# Fitting a nanobody to an ABM domain protein

The site poses a problem of mixed chemistry: helical methionine, leucine and phenylalanine side chains lie among arginines, acidic residues and a flexible-looking, glycine-containing loop. A binder has to cover nonpolar surface without leaving polar groups buried and unpaired. The target is an ABM domain-containing protein from Actinomycetota, and the binder is a 116-residue nanobody (VHH). Every structure and binding effect here comes from computation, not measurement.

Target sequence: MFMDKVTTTRDAAEDVWRESRLLDDPPDSLLALLSWEEDGQVTTVSVWESAADRGQVAADRMLPLFERGVLGERHGSPHPVETVRIYLRP

Starting nanobody: QVQLQESGGGLVQPGGSLRLSCAASGDISRIDVLGWYRQSPGKQRELVATITDGGGTNHVYSVKGRFTISRENAKNAWYLQMNSLKPEDTGVYYCHAFFWDYGHSWGQGTQVTVSS

Computed backbone of the complex, before any changes:
């Protein structure tokens, strides 16, 4: 599993969610997505089956939006973590 | 933010080859999509090829079979091998690092000129 954590403006986060359709049509490789606002910014944690799966979704969904100018300027930095443990209550 | 610098451009005859290199200032192993774009005179910048973190590649139809993108994570670099060059391949070539939704970086560009 691969975890990504990013902090962006609220508008930047909402643009991604709307345009990528991650919440409306989640890819099978997206295991969890958590998002919250703190200190006027939005932090999003996403958990993926693998980093490669996340990269493929970036190529398939996000890069075309960037090329068409749909996405605005972005300044968030990903903070990938190689070791992820998830507990889901049965 | 990762800083990028292209090299390997130049003047070449039709049918010739060039290998472009992009050197990054930091670790590229977790950049989502590495790419090459080009801008021909009087045209908009266009995608040429991409390589993902997992190693999947894509090449636009006009260069498929002639150009090959590759990466060397240990050197923080990726490359565009350009074979069978044609005059229509002339342009400024830019490397590009795409971070999912959080940012991107462009190189400054390197000129490729294919002419007799």
């Amino acid at each position: 599993m691969f975890m990504d954590k990013v902090t962006t403006t609220r508008d930047a986060a909402e643009d991604v969610w709307r345009e990528s359709r991650l919440l409306d049509d989640p890819p099978d490789s997206l295991l969890a997505l958590l998002s919250w606002e703190e200190d006027g910014q939005v932090t999003t944690v996403s958990v993926w089956e693998s980093a490669a799966d996340r990269g493929q979704v970036a190529a398939d969904r996000m890069l075309p939006l960037f090329e068409r100018g749909v996405l605005g300027e972005r300044h968030g930095s990903p903070h990938p973590v190689e070791t992820v443990r998830i507990y889901l209550r049965p | 933010q990762v800083q990028l610098q292209e090299s390997g451009g130049g003047l070449v005859q039709p049918g010739g080859s060039l290998r472009l290199s992009c050197a990054a200032s930091g670790d590229i192993s977790r950049i989502d999509v590495l790419g090459w774009y080009r801008q021909s005179p009087g045209k908009q910048r266009e995608l040429v090829a991409t390589i993902t973190d997992g190693g999947g590649t894509n090449h636009v139809y006009s260069v498929k079979g002639r150009f090959t993108i590759s990466r060397e994570n240990a050197k923080n670099a990726w490359y565009l091998q350009m074979n069978s060059l044609k005059p229509e391949d002339t342009g400024v070539y830019y490397c590009h690092a795409f971070f999912w939704d959080y940012g991107h970086s462009w190189g400054q560009g390197t000129q490729v000129t294919v002419s007799s």

Numbering is sequential along each chain, not by an antibody scheme. All substitutions are in the binder, and each trial is built on and compared with the current lead, initially the starting nanobody.

## Trial 1: p.Val33Asn

With p.Val33Asn in CDR1, predicted binding is greatly reduced. Val33 rests against the target's helical Ala58 and Ala59, whereas the variant cannot be placed reliably. Alanine methyl groups offer an amide no hydrogen bonds, which probably makes asparagine a poor neighbour.

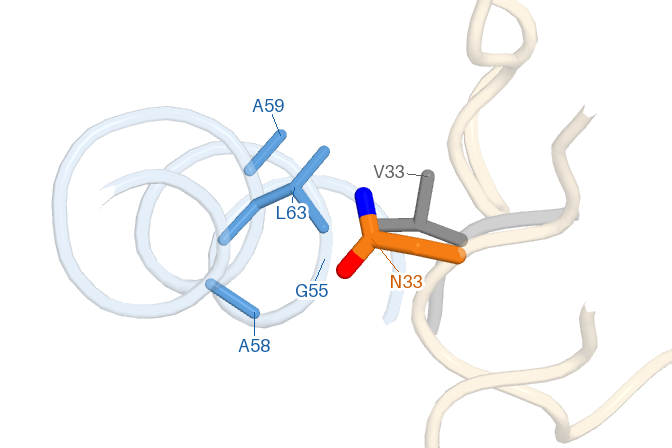
p.Val33Asn near target Ala58 and Ala59, with the old side chain gray, the new one orange and target residues blue. In every panel, a dashed line is a polar contact in that particular model; the description keeps to bonds found in a majority of the models.

## Trial 2: p.Phe98Val+p.His104Phe

The CDR3 pair p.Phe98Val+p.His104Phe comes out far behind in the prediction. In the lead, Phe98 covers target Met62, Leu63 and Phe66, and His104 also meets Phe66. The variant's binding mode is uncertain. Valine may be too short to cover this hydrophobic patch, but the two effects cannot be separated.

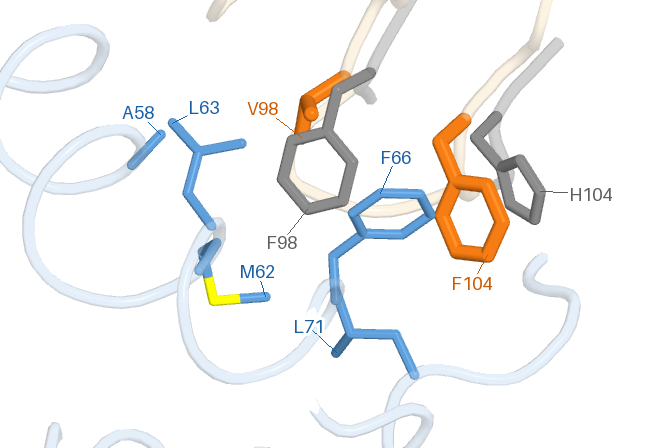
p.Phe98Val+p.His104Phe near target Met62, Leu63 and Phe66.

## Trial 3: p.Asp101Asn+p.His104Asn

Predicted binding is improved by p.Asp101Asn+p.His104Asn, both in CDR3. Position 101 exchanges a salt bridge to target Arg74 for a hydrogen bond to Asp4 and contact with Val6, on a target strand. Asn104 keeps the contact with target Phe66, and binder Tyr102 now reaches target Ser77. A neutral amide plausibly approaches Asp4 more easily than a carboxylate, though neither substitution is tested alone. Both enter the current lead.

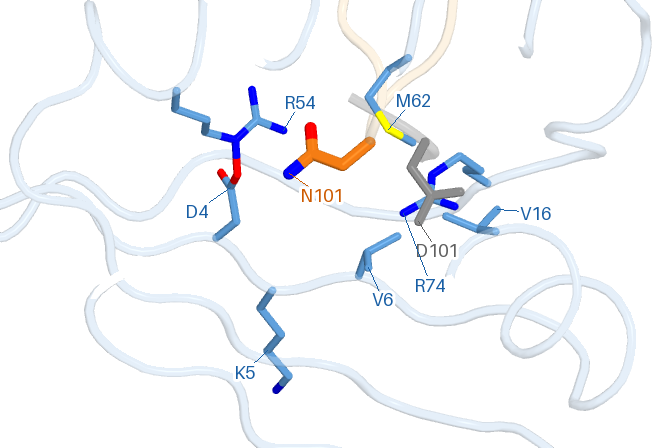
p.Asp101Asn among target Asp4, Val6 and Arg74.

## Trial 4: p.Asp32Trp+p.Trp100Tyr

A large predicted loss follows p.Asp32Trp+p.Trp100Tyr. In the lead, CDR1's Asp32 forms a salt bridge with target Arg54, while CDR3's Trp100 nestles among target Leu22, Trp48, Arg54, Val57, Ala58 and Met62. No dependable complex emerges for the variant. Removing the charge or shrinking the ring could each be responsible.

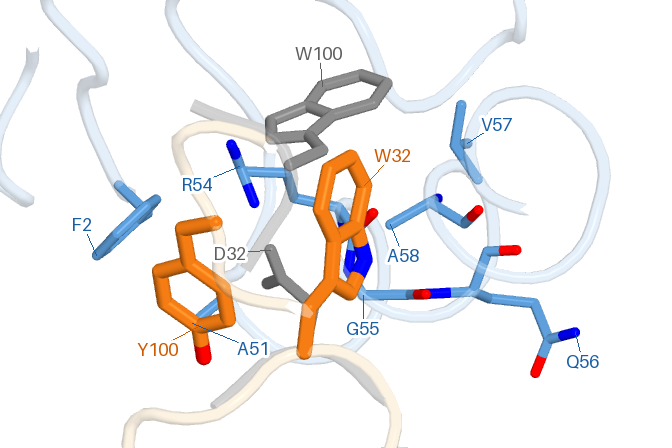
p.Asp32Trp+p.Trp100Tyr laid onto the earlier design's pose, near target Arg54, Val57 and Ala58.

## Trial 5: p.Tyr102Ser

Predicted binding is essentially unchanged by p.Tyr102Ser in CDR3. Tyrosine lies against the target loop at Gly76 and Ser77, while serine only grazes Arg74 and Gly76. The ring apparently contributes little here. The current lead keeps Tyr102.

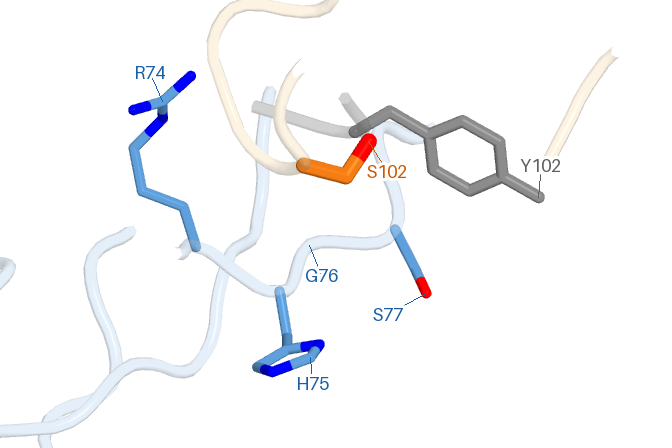
p.Tyr102Ser beside the target loop from Arg74 to Ser77.

## Trial 6: p.Asp32Gly+p.Phe98Trp

The combination p.Asp32Gly+p.Phe98Trp is far inferior by the score. Glycine cannot pair with target Arg54, and tryptophan puts a larger ring where Phe98 fits against target Met62, Leu63, Phe66 and Leu71. The model finds no convincing placement, so crowding at position 98 remains a conjecture.

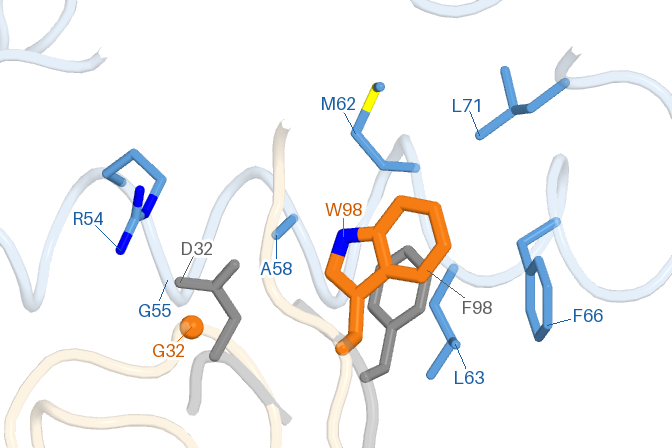
p.Asp32Gly+p.Phe98Trp near target Arg54, Met62, Leu63 and Phe66.

## Trial 7: p.Phe98Tyr+p.Tyr102Ser

With p.Phe98Tyr+p.Tyr102Ser, the design comes out behind in the prediction. Tyr98 retains target Met62, Leu63 and Phe66 but loses Leu71, and Ser102 merely brushes target Arg74. Since p.Tyr102Ser alone is about neutral, position 98 is the likelier cause. Its added hydroxyl may be unwelcome among nonpolar side chains.

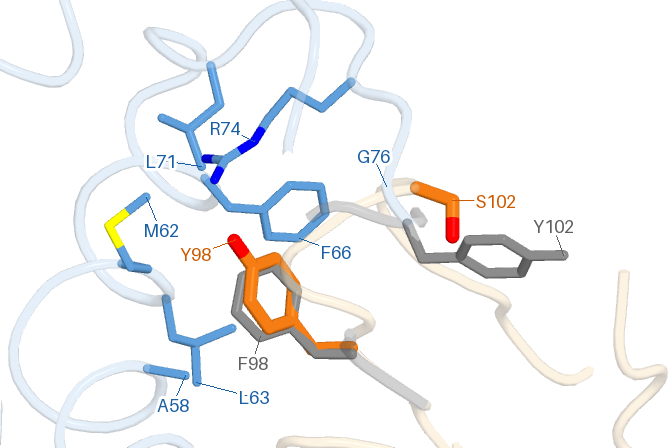
p.Phe98Tyr+p.Tyr102Ser with target Met62, Phe66, Leu71 and Arg74.

## Trial 8: p.Asp32Leu

On its own, p.Asp32Leu brings a large predicted loss. Leucine still touches target Arg54 and Ala58, but the salt bridge is gone. Elsewhere, binder Trp100 loses target Val57, and binder Asn101 loses its hydrogen bond to target Asp4. Nonpolar contact seems a poor replacement for a charge pair that may also steady the whole pose.

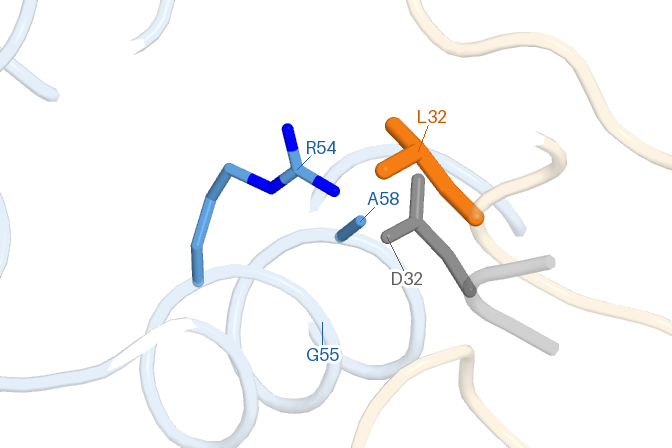
p.Asp32Leu facing target Arg54, Gly55 and Ala58.

## Trial 9: p.Val33Ala+p.Phe98Tyr

Predicted binding is sharply reduced for p.Val33Ala+p.Phe98Tyr, and its orientation on the target is unresolved. Alanine offers less surface than valine to target Ala58 and Ala59, while tyrosine again brings a hydroxyl to the hydrophobic patch. The drop exceeds that in trial 7, suggesting that trimming Val33 adds a cost.

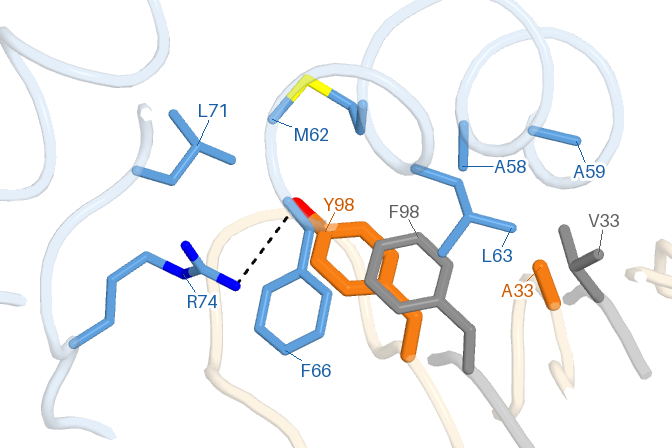
p.Val33Ala+p.Phe98Tyr near target Ala58, Ala59, Met62 and Phe66.

## Trial 10: p.Val33Pro+p.Tyr102Val

The variant p.Val33Pro+p.Tyr102Val is inferior by the score. Pro33 keeps target Ala58 and Ala59 and adds Leu63, while Val102 keeps target Gly76 but loses Ser77. Meanwhile, binder Asp32 parts from target Arg54 and Ala58. Proline's constrained backbone may displace its neighbour, although the pair does not isolate this.

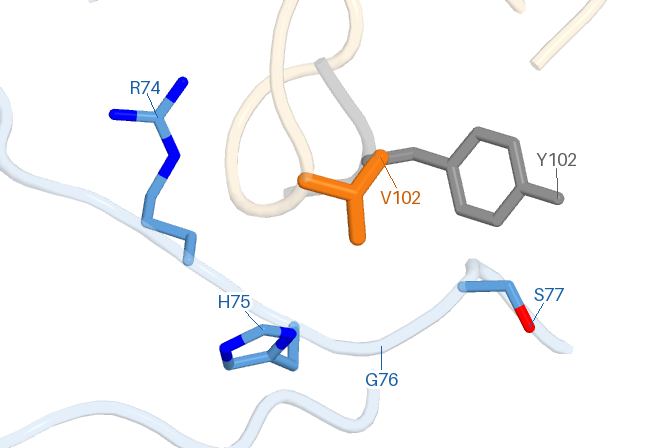
p.Tyr102Val next to target His75, Gly76 and Ser77.

## Trial 11: p.Tyr102Leu+p.Asn104Tyr

In CDR3, p.Tyr102Leu+p.Asn104Tyr gives a predicted loss. Leu102 shifts from target Gly76 and Ser77 to Val6, Ser77 and Pro78. Tyr104 retains target Phe66 and adds Glu73. These broader contacts do not explain the result.

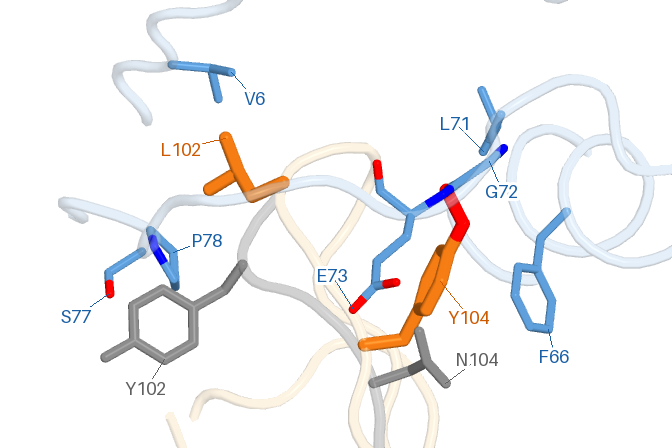
p.Tyr102Leu+p.Asn104Tyr with target Val6, Phe66, Glu73 and Pro78.

## Trial 12: p.Asp32Glu+p.Val33Trp

The adjacent CDR1 substitutions p.Asp32Glu+p.Val33Trp come out far behind in the prediction, with no trustworthy pose. Glutamate preserves the charge facing target Arg54 but lengthens its reach. Tryptophan demands much more room than valine against target Ala58 and Ala59. Either could upset a close fit to the helix.

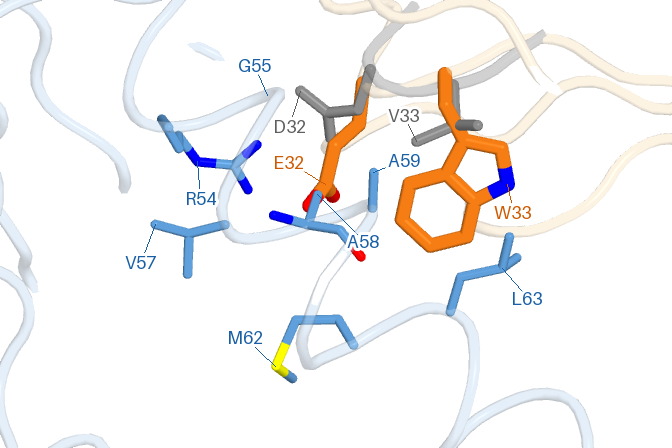
p.Asp32Glu+p.Val33Trp laid onto the earlier design's pose, near target Arg54, Ala58 and Ala59.

## Trial 13: p.Trp100Ile

Predicted binding is reduced by p.Trp100Ile in CDR3. Isoleucine holds target Ala58 and Met62 and makes a backbone hydrogen bond to Arg74, but no longer reaches Leu22, Trp48, Arg54 or Val57. Hydrophobicity alone appears insufficient: the broad indole ring probably fills space that a branched chain leaves empty.

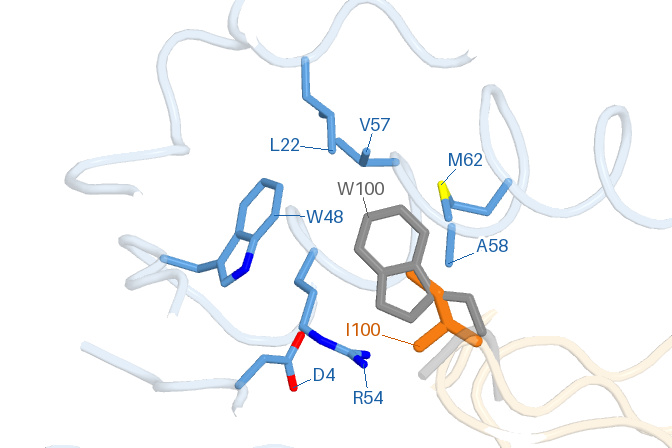
p.Trp100Ile among target Leu22, Trp48, Val57 and Met62.

## Trial 14: p.Asp53Asn

In CDR2, p.Asp53Asn yields a predicted gain. Aspartate only skims target Ala51 and Ala52, whereas asparagine hydrogen-bonds to the Ala51 backbone. The amide can donate a hydrogen bond as a carboxylate cannot, and costs less to remove from water; either may help. Asn53 joins the current lead.

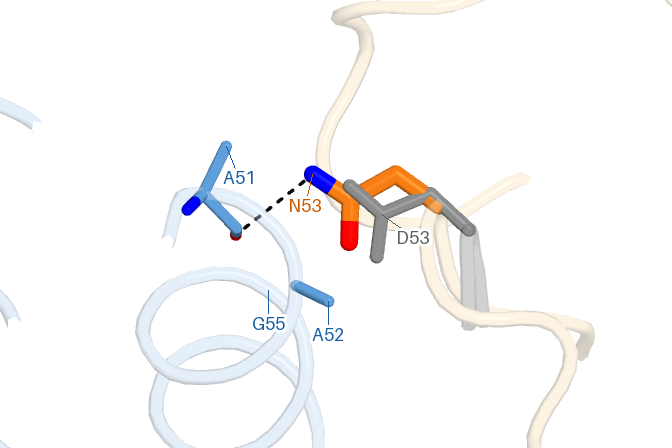
p.Asp53Asn beside target Ala51, Ala52 and Gly55.

## Trial 15: p.Asp32Gly+p.Phe98His

For p.Asp32Gly+p.Phe98His, the predicted loss is large, and the complex is poorly defined. Glycine again removes the partner of target Arg54, while histidine offers a smaller, more polar ring to target Met62, Leu63 and Phe66. Trial 8 suggests that losing Asp32 could suffice, so histidine's share is unknown.

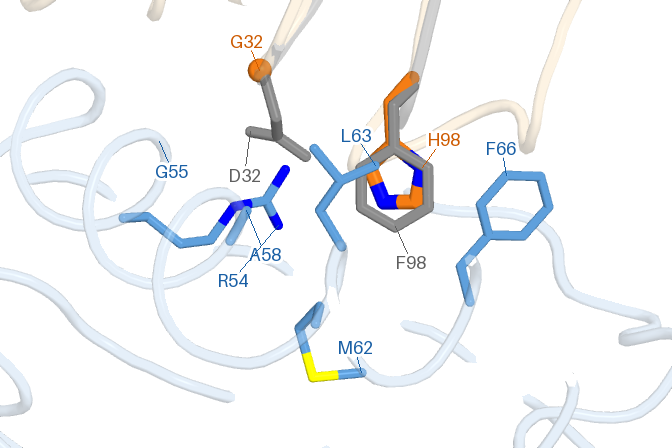
p.Asp32Gly+p.Phe98His laid onto the earlier design's pose, near target Arg54, Met62 and Phe66.

## Trial 16: p.Gly54Pro+p.Asn101Tyr

Spanning CDR2 and CDR3, p.Gly54Pro+p.Asn101Tyr is far inferior by the score. Pro54 makes fuller contact with target Ala52 than glycine does. Asn101 only grazes target Arg74 in this lead's model, while Tyr101 reaches target Val6, Thr8, Val16 and Thr44. However, binder Asn53 loses its bond to target Ala51, and binder Thr52 loses contact with target Gln56. Proline may distort CDR2, or the bulky ring may shift the binder.

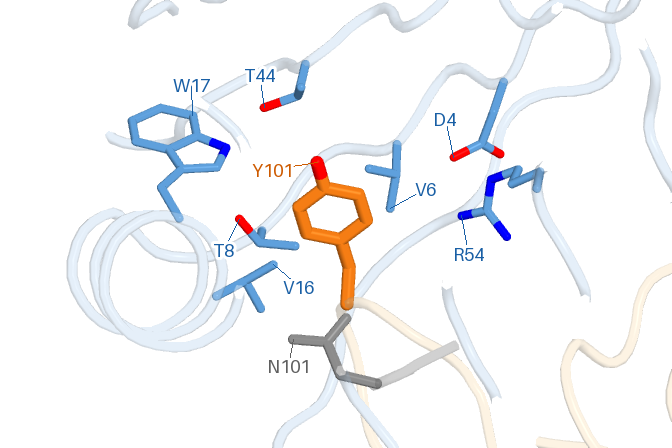
p.Asn101Tyr near target Val6, Thr8, Val16 and Thr44.

## Trial 17: p.Leu34Met+p.Gly56Thr

The pair p.Leu34Met+p.Gly56Thr comes out ahead in the prediction. In CDR2, glycine scarcely meets target Gln56, whereas threonine lies against it and forms a hydrogen bond; binder Thr52 gives up its own contact there. CDR1 position 34 has no consistent target contact before or after. Threonine's hydroxyl is the visible explanation, but an internal effect of methionine is possible. The current lead takes both.

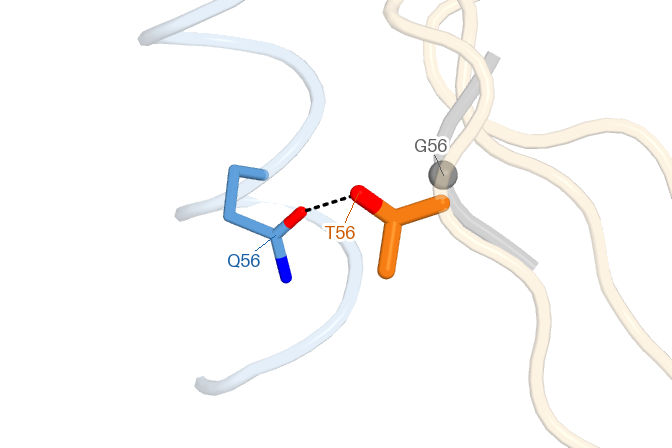
p.Gly56Thr with target Gln56.

## Trial 18: p.Thr52Asp

With p.Thr52Asp in CDR2, predicted binding is greatly reduced. Both residues touch target Gly55, but binder Thr56 now loses target Gln56 altogether, and binder Asn101 loses the hydrogen bond to target Asp4 that it makes in this lead. An unpaired charge against the helix plausibly disturbs the wider interface.

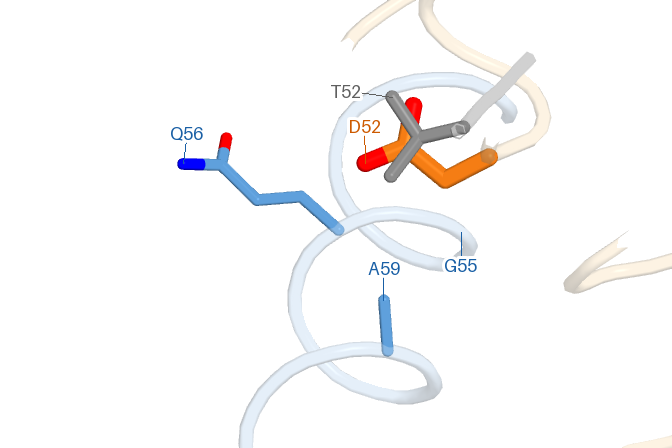
p.Thr52Asp near target Gly55, Gln56 and Ala59.

## Trial 19: p.Asp32Ser+p.Tyr102Ala

A predicted loss accompanies p.Asp32Ser+p.Tyr102Ala. Ser32 hydrogen-bonds to target Arg54 in place of the salt bridge and loses Ala58. In this lead, Tyr102 makes a backbone hydrogen bond with target His75 and touches Pro78; alanine only skirts the loop. Serine may partly stand in for aspartate, but either substitution could account for the decline.

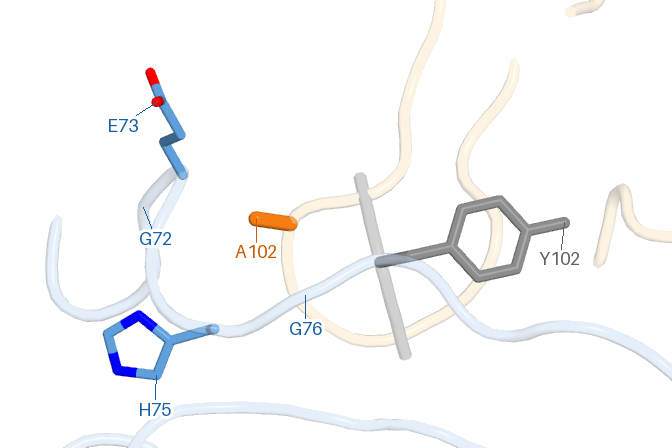
p.Tyr102Ala near target Gly72, His75 and Gly76, with the old binder laid onto the new pose.

## The resulting design

The best design is the lead from trial 17, carrying p.Leu34Met+p.Asp53Asn+p.Gly56Thr+p.Asp101Asn+p.His104Asn. It comes out far ahead of the starting nanobody in the prediction, and its interface is modelled with confidence.

Final nanobody: QVQLQESGGGLVQPGGSLRLSCAASGDISRIDVMGWYRQSPGKQRELVATITNGGTTNHVYSVKGRFTISRENAKNAWYLQMNSLKPEDTGVYYCHAFFWNYGNSWGQGTQVTVSS

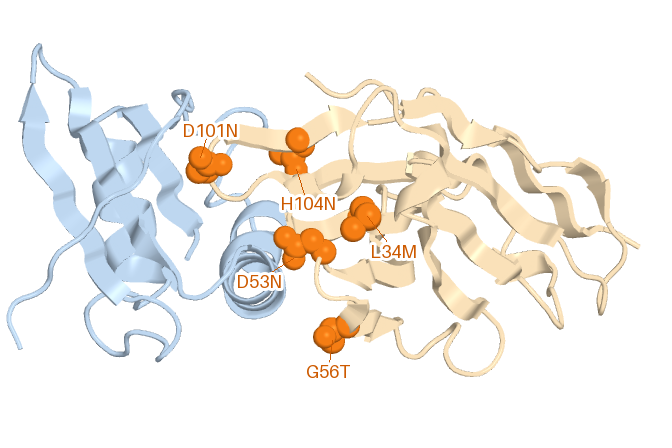
The whole final complex, with the target pale blue, the binder pale orange and side chains that differ from the start as orange spheres.

## What this target asks of a binder

The predictions favor keeping four binder residues at the centre. Asp32 supplies a negative charge to target Arg54, and Val33 a compact nonpolar side chain to target Ala58 and Ala59. Phe98 lays a plain aromatic ring over target Met62, Leu63 and Phe66, while Trp100 supplies a broad ring reaching target Leu22 and Trp48. Every variant altering one of these falls behind, though the evidence for Phe98 comes only from paired substitutions.

Around them, the predictions favor small, neutral polar side chains: binder Thr52 against target Gly55, Asn53 at the target Ala51 backbone, Thr56 at target Gln56 and Asn101 at target Asp4. Binder Asn104 touches target Phe66 and hydrogen-bonds to the Glu73 backbone. Position 102 tolerates serine in the one isolated test. The framework also takes part, untested by substitution: Tyr37 and Leu47 meet target Glu67, and Trp106 meets target Phe66 and Glu73.

The predictions argue against losing the charge at binder position 32, placing an amide at 33, shrinking 100 or adding a negative charge at 52. Less directly, they caution against a hydroxyl at 98 and proline at 33 or 54. They favor hydrogen bonds added around an undisturbed core over extra bulk that merely touches more of the target.